# Side-chain swaps in a minibinder against tubulin-specific chaperone A

Target, tubulin-specific chaperone A from Trichomonas vaginalis: MDAKVARQLKINLGAVKRLIKEKASYEQEAKEAADNVQNTTQEPGTYEYKKLVELREEAEAMIKDCERRLKDFVGKLQASLNEANGFPDDPNVIEAKQVLESIK

Starting binder, 94 residues: SQIPRLRIRLYRVLRNASPEELLRFRQIAVALGAAGLVPQELVQEVLEHEDPGNPSVYARFVDQLDDEQFEALFASPALAELRQRVEEFIRRSQ

A model of the two together, with the target as the first chain:
């Protein structure tokens, strides 16, 4: 395999794997923030209530940012796979196919 | 284990960074490349981007760093101001 193709495949695979984990972390933050809004004894309109809503909204925005970055690197990873099409037994090719399948 | 949390917080800081802070981050990326701590091809992507004030350029750079390279970035003395903001954010979320 061409050395540049192998480097790009490894870089893009690593980025996708890391972004999947980051998205899961933001999703957990958003769930906790949503639970805090739902379970609060503070009245709507108070500073404390507005702060809880802002934290939820921020976590939701971070999921969207993460999804956008993930989509970009998924495209790059697919392009790297296409360039590596002659090497089906390469460990990074195998893992890239598995990772891409896991997120369909 | 702590690196994913640091990546998340650094991205949040970069997304809200001023143009001046992003230009300082750009200089840090150049210096790390010159020291051989991060790949030059990634630094060139940052330098060749037509909008150096766009946070997404720097987010893309960080997303491409493996954990060893990320640790080199995060430990850089030149990143001290941004690192302090990341650490303060972590303290407030406890």
């Amino acid at each position: 395999m061409d050395a540049k193709v192998a480097r790009q495949l490894k870089i893009n695979l690593g980025a996708v794997k890391r972004l999947i984990k980051e998205k899961a972390s933001y999703e957990q933050e958003a769930k906790e923030a949503a639970d805090n809004v739902q379970n609060t004894t503070q009245e709507p309109g108070t500073y404390e209530y507005k702060k809880l809503v802002e934290l939820r909204e921020e976590a939701e925005a971070m999921i969207k940012d993460c999804e956008r970055r993930l989509k970009d690197f998924v495209g790059k990873l697919q392009a790297s796979l296409n360039e590596a099409n002659g090497f089906p037994d390469d460990p990074n090719v195998i893992e890239a196919k598995q990772v891409l399948e896991s997120i369909k | 284990s702590q690196i994913p949390r640091l990546r998340i917080r650094l991205y949040r800081v970069l997304r809200n960074a001023s143009p001046e802070e992003l230009l300082r981050f750009r200089q840090i990326a150049v210096a790390l490349g010159a020291a051989g701590l991060v790949p030059q091809e990634l630094v060139q992507e940052v330098l060749e981007h037509e909008d150096p004030g766009n946070p997404s350029v720097y987010a893309r750079f960080v997303d491409q760093l493996d954990d060893e390279q990320f640790e080199a970035l995060f430990a850089s003395p030149a990143l001290a101001e941004l690192r302090q903001r990341v650490e303060e954010f972590i303290r407030r979320s406890q």

The site was a helical face of the target. It combined an acidic patch (Glu22, Glu29, Glu58, Asp65), basic residues (Arg7, Arg18, Arg69, Lys76) and hydrophobic side chains (Ile11, Leu19, Tyr26, Met62, Phe73). The binder approached it mainly with helices 1 and 4.

Every structure and outcome here came from a prediction model, and nothing was measured in a lab. Each design was compared with the parent sequence, meaning the best one up to that point.

## Design 1: R7Q and D63S

Together, R7Q and D63S were expected to reduce affinity sharply. Binder Arg7, on helix 1, had rested against target Arg18 and Glu22. Binder Asp63, on helix 4, had formed a salt bridge with target Arg69. The variant could not be placed reliably, and neither swap could be singled out.

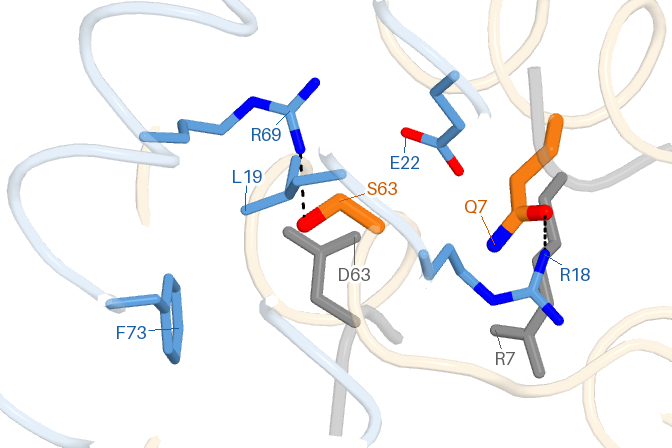
R7Q and D63S near target Arg18, Glu22 and Arg69, with old side chains gray, new ones orange and target residues blue. Dashes in these pictures mark polar contacts in a single prediction; the text counts only contacts that most of the models share.

## Design 2: D63E and L65F

A large drop in affinity was predicted for D63E with L65F. Glutamate kept the charge at binder position 63 but lengthened the side chain. Binder Leu65, in the loop after helix 4, had made a backbone hydrogen bond to target Arg18. No trustworthy complex emerged to show what either swap did.

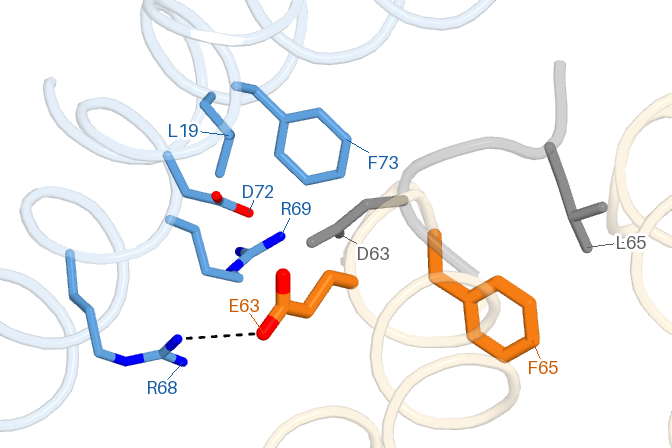
D63E and L65F with target Leu19, Arg69 and Phe73.

## Design 3: E41S

On its own, E41S was expected to cost a great deal of affinity. Binder Glu41, on helix 3, had paired with target Arg7, whereas the short, neutral serine made no lasting contact. The binder shifted, and its Arg60 came off target Phe73, suggesting that the salt bridge helped hold the orientation.

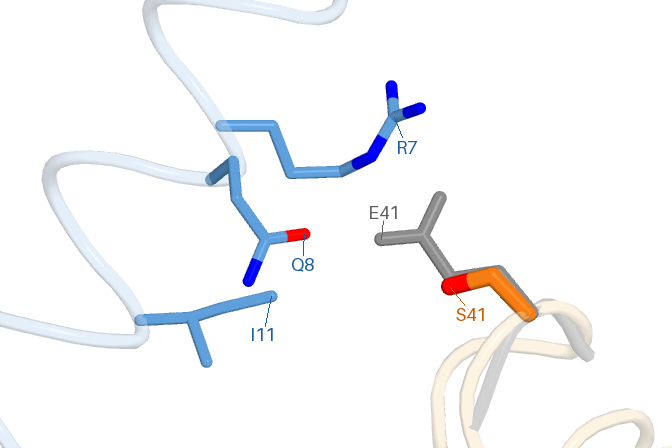
E41S with target Arg7, Gln8 and Ile11.

## Design 4: R12W and R15Y

Combining R12W and R15Y on helix 1 was expected to reduce affinity greatly. Binder Arg12 had formed salt bridges with target Glu29 and Glu58, and binder Arg15 with target Asp65. The tryptophan lay against target Glu58 and Met62, and the tyrosine hydrogen-bonded to Asp65. Those contacts probably could not replace positive charge over an acidic patch.

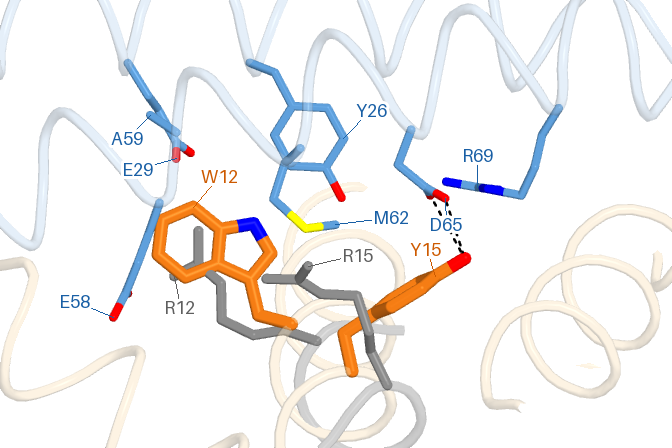
R12W and R15Y with target Glu29, Glu58, Met62 and Asp65.

## Design 5: R9V

R9V was expected to enhance affinity, and it became the parent sequence. Binder Arg9, on helix 1, had formed a salt bridge with target Glu29, while valine had no persistent partner. The contacts did not explain the gain, though binder Arg12 also reached Glu29 and may have made Arg9 dispensable.

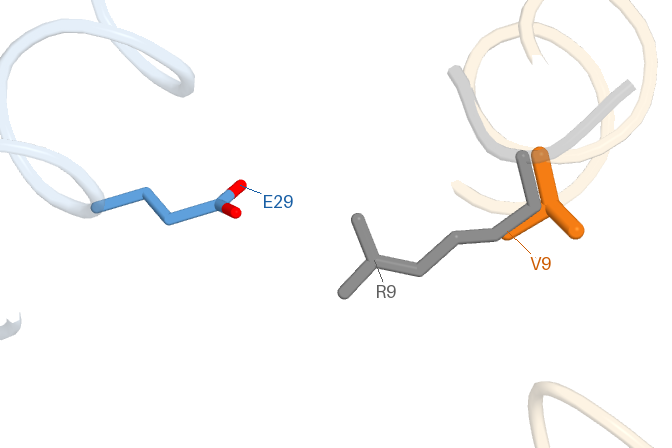
R9V with target Glu29.

## Design 6: R60E

Predicted affinity fell steeply with R60E. Binder Arg60, on helix 4, had leaned on target Phe73, close to the like charge of target Lys76. Glutamate kept the Phe73 contact and paired with Lys76, which looked attractive. However, binder Glu45 lost its own salt bridge to that lysine, and binder Arg12 left target Met62. The new pair may simply have displaced an existing one.

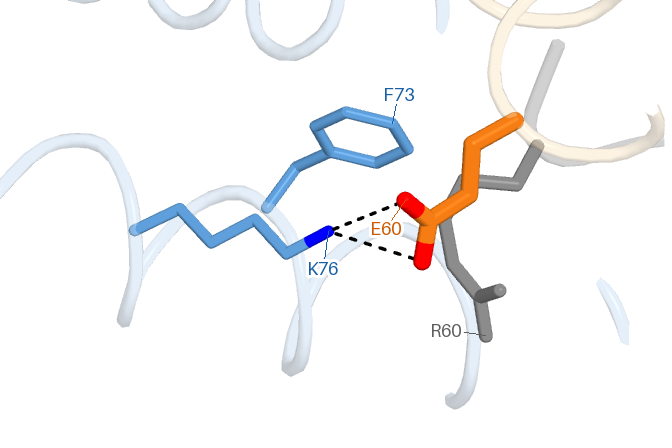
R60E with target Phe73 and Lys76.

## Design 7: D63A and F89L

The pair D63A and F89L was expected to enhance affinity, so both joined R9V in the parent sequence. Binder Ala63 gave up the salt bridge to target Arg69 but no longer put a negative charge near target Glu22. It kept the backbone hydrogen bond to target Arg18 and nestled against Leu19 and Phe73, which plausibly suited a small nonpolar group.

Along helix 1, binder Ile8 gained a backbone hydrogen bond to target Tyr26, and binder Tyr11 traded target Met62 and Asp65 for Glu22. Binder position 89, on helix 6, made no steady contact before or after, but F89L could have acted through the fold, so the credit stayed with the pair.

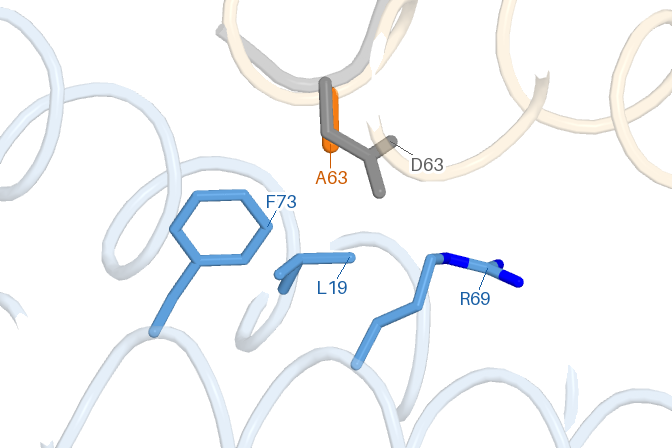
D63A with target Leu19, Arg69 and Phe73.

## Design 8: R7A and Q64E

R7A plus Q64E was expected to reduce affinity severely. Alanine removed most of the binder side chain that had lain against target Arg18. Binder Gln64, on helix 4, had touched target Ile11 and Phe73, where a charge might be unwelcome. With no reliable placement, that remained a guess.

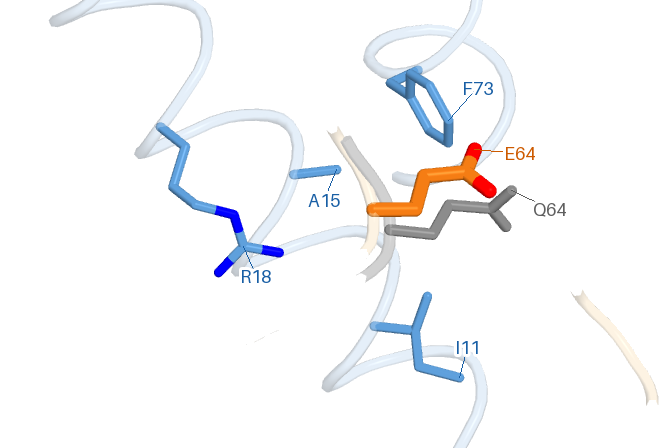
Q64E overlaid on the parent's pose, with target Ile11, Arg18 and Phe73.

## Design 9: Y11N and A63F

Much weaker binding was predicted for Y11N with A63F. Asparagine removed the binder ring that had touched target Glu22 and Arg69, while phenylalanine added bulk beside target Leu19 and Phe73. Lost packing or crowding could have mattered, but the model found no convincing arrangement.

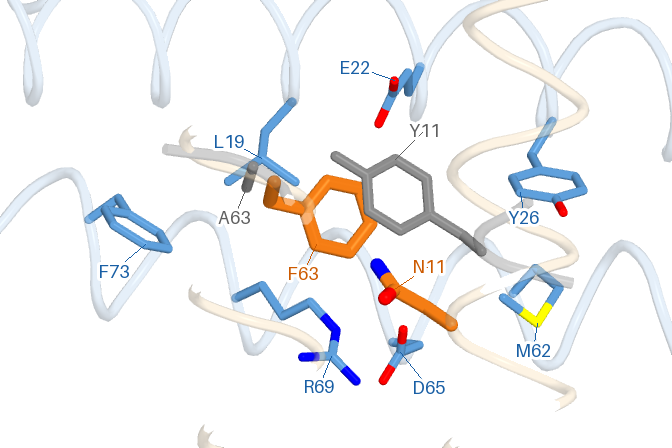
A63F and Y11N with target Leu19, Glu22, Arg69 and Phe73.

## Design 10: V13A and R15Y

With V13A and R15Y, the expected loss of affinity was large. Binder position 13, on helix 1, had no steady partner either way. Binder Tyr15 again replaced the salt bridge to target Asp65 with a hydrogen bond and packing, and binder Asn16 lost its hydrogen bond to target Glu58. The echo of design 4 cast suspicion on R15Y, although it was never tested alone.

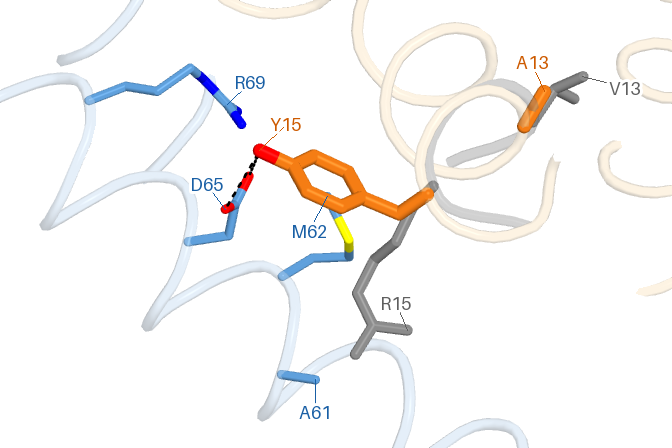
R15Y and V13A with target Met62, Asp65 and Arg69.

## Design 11: E41K and L65M

E41K alongside L65M was expected to reduce affinity drastically. Lysine put a positive charge where the binder had paired with target Arg7, so repulsion was plausible. The loop had changed too, however, and the modelled complex was too uncertain to separate the effects.

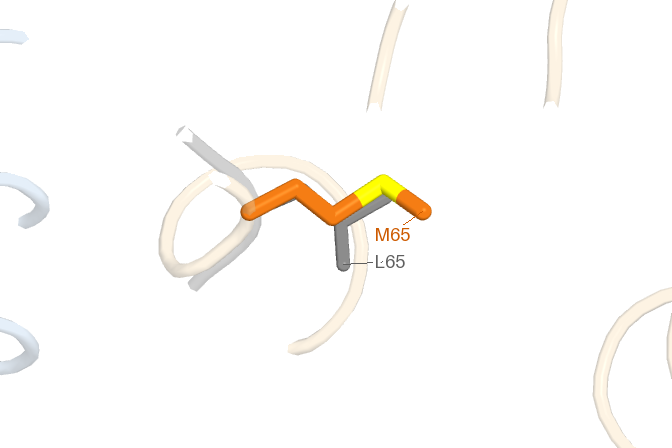
L65M overlaid on the parent's pose, with no target residue close enough to draw.

## Design 12: Y11R and L65P

For Y11R and L65P, the prediction was a major loss of affinity. Arginine brought positive charge to a binder position touching both target Glu22 and Arg69. Proline constrained the loop backbone that had bonded to target Arg18. No dependable pose was available to test either concern.

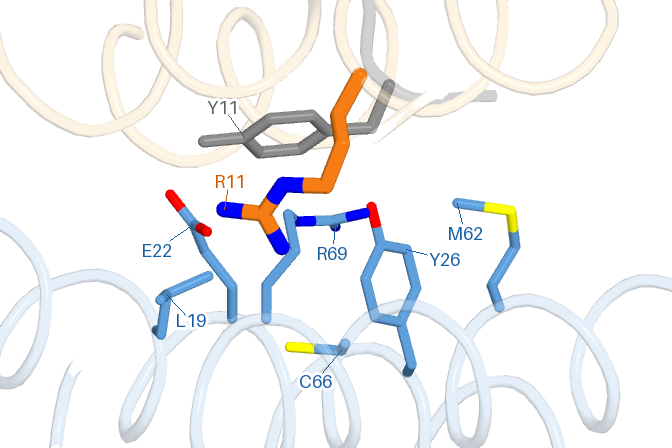
Y11R overlaid on the parent's pose, with target Glu22, Tyr26 and Arg69.

## Design 13: L65T

L65T alone was expected to reduce affinity dramatically. The binder lost any well-defined placement, even though Leu65 had contacted target Arg18 only through its backbone. Leucine may have supported the loop's shape, which would also fit the paired results with phenylalanine, methionine and proline.

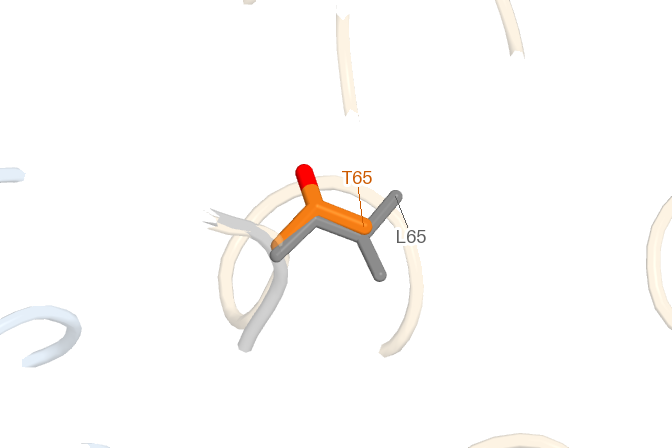
L65T overlaid on the parent's pose, with no target residue close enough to draw.

## Design 14: Y11W

Predicted affinity dropped heavily with Y11W. The larger binder ring stayed on target Arg69 but left Glu22 for Met62 and Asp65. Tyrosine had made similar contacts in the starting binder, so these alone did not explain the size of the loss. The position may require tyrosine's particular shape.

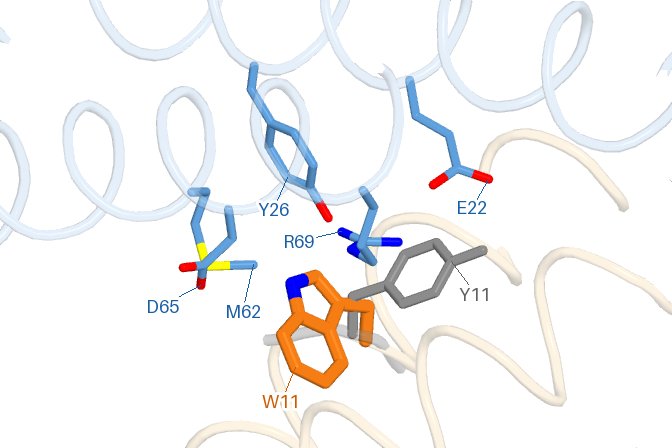
Y11W with target Glu22, Met62, Asp65 and Arg69.

## Design 15: I8L and A63V

The swaps I8L and A63V were expected to leave affinity far lower. Binder Ile8 had fitted against target Glu22 and Tyr26, and binder Ala63 against target Leu19 and Phe73. Both positions stayed hydrophobic, yet no credible complex resulted, hinting that shape mattered in at least one.

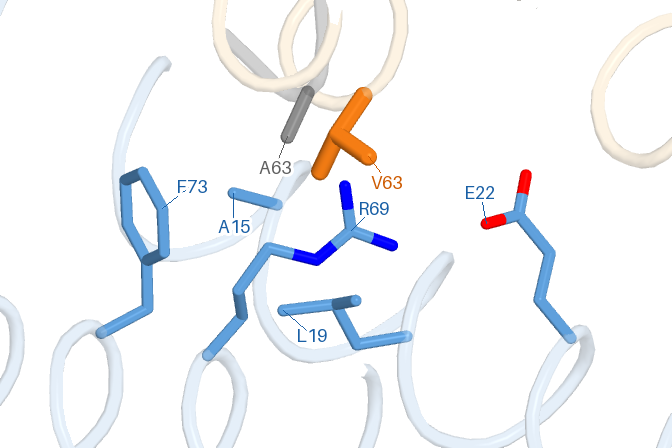
A63V with target Leu19, Glu22 and Phe73.

## Design 16: E41S

Repeated in the updated parent sequence, E41S was again expected to reduce affinity sharply. This time the binder had no reliable pose at all, reinforcing the inference that its Glu41 anchored it to target Arg7.

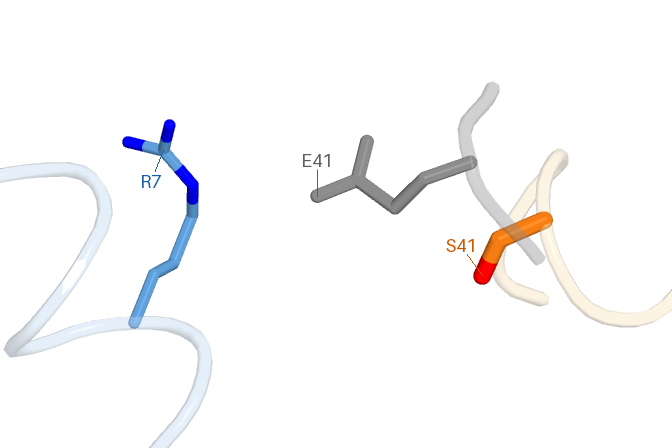
E41S with target Arg7.

## The final sequence and what the predictions favored

Design 7, carrying R9V, D63A and F89L, was the best overall. Its interface was confidently modelled, and its predicted affinity was far above that of the starting binder.

Final binder: SQIPRLRIVLYRVLRNASPEELLRFRQIAVALGAAGLVPQELVQEVLEHEDPGNPSVYARFVAQLDDEQFEALFASPALAELRQRVEELIRRSQ

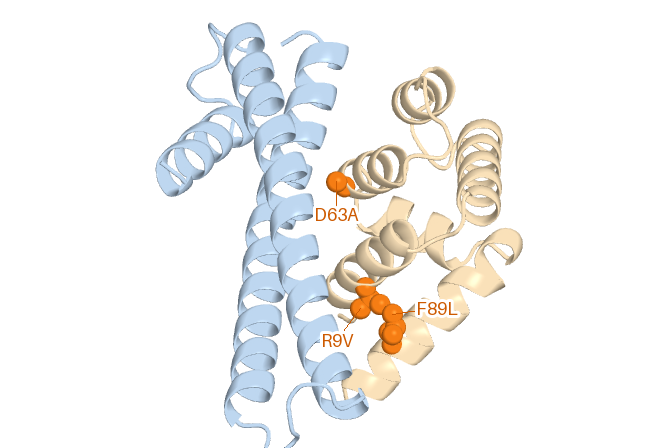
The final complex, with the target pale blue, the binder pale orange and the changed side chains as orange spheres.

The predictions favored a binder that matched the target's charges: Glu41 facing target Arg7, and Arg12 and Arg15 over target Glu29, Glu58 and Asp65. Binder Arg60 was also preferred to glutamate, resting on target Phe73 and, in the final model, pairing with target Asp72.

Elsewhere they favored specific shapes, with the clearest evidence for binder Tyr11 against target Glu22 and Arg69, and for Leu65 in the loop. Paired swaps gave weaker support to binder Ala63 beside target Leu19 and Phe73, and to keeping binder Arg7, Ile8 and Gln64.

The changes to avoid were removing the acid at binder position 41, trading the arginines at 12 and 15 for aromatics, enlarging Tyr11 and replacing Leu65. Salt bridges had to be judged individually, since predicted affinity rose when binder position 9 lost one and fell when position 60 gained one to target Lys76.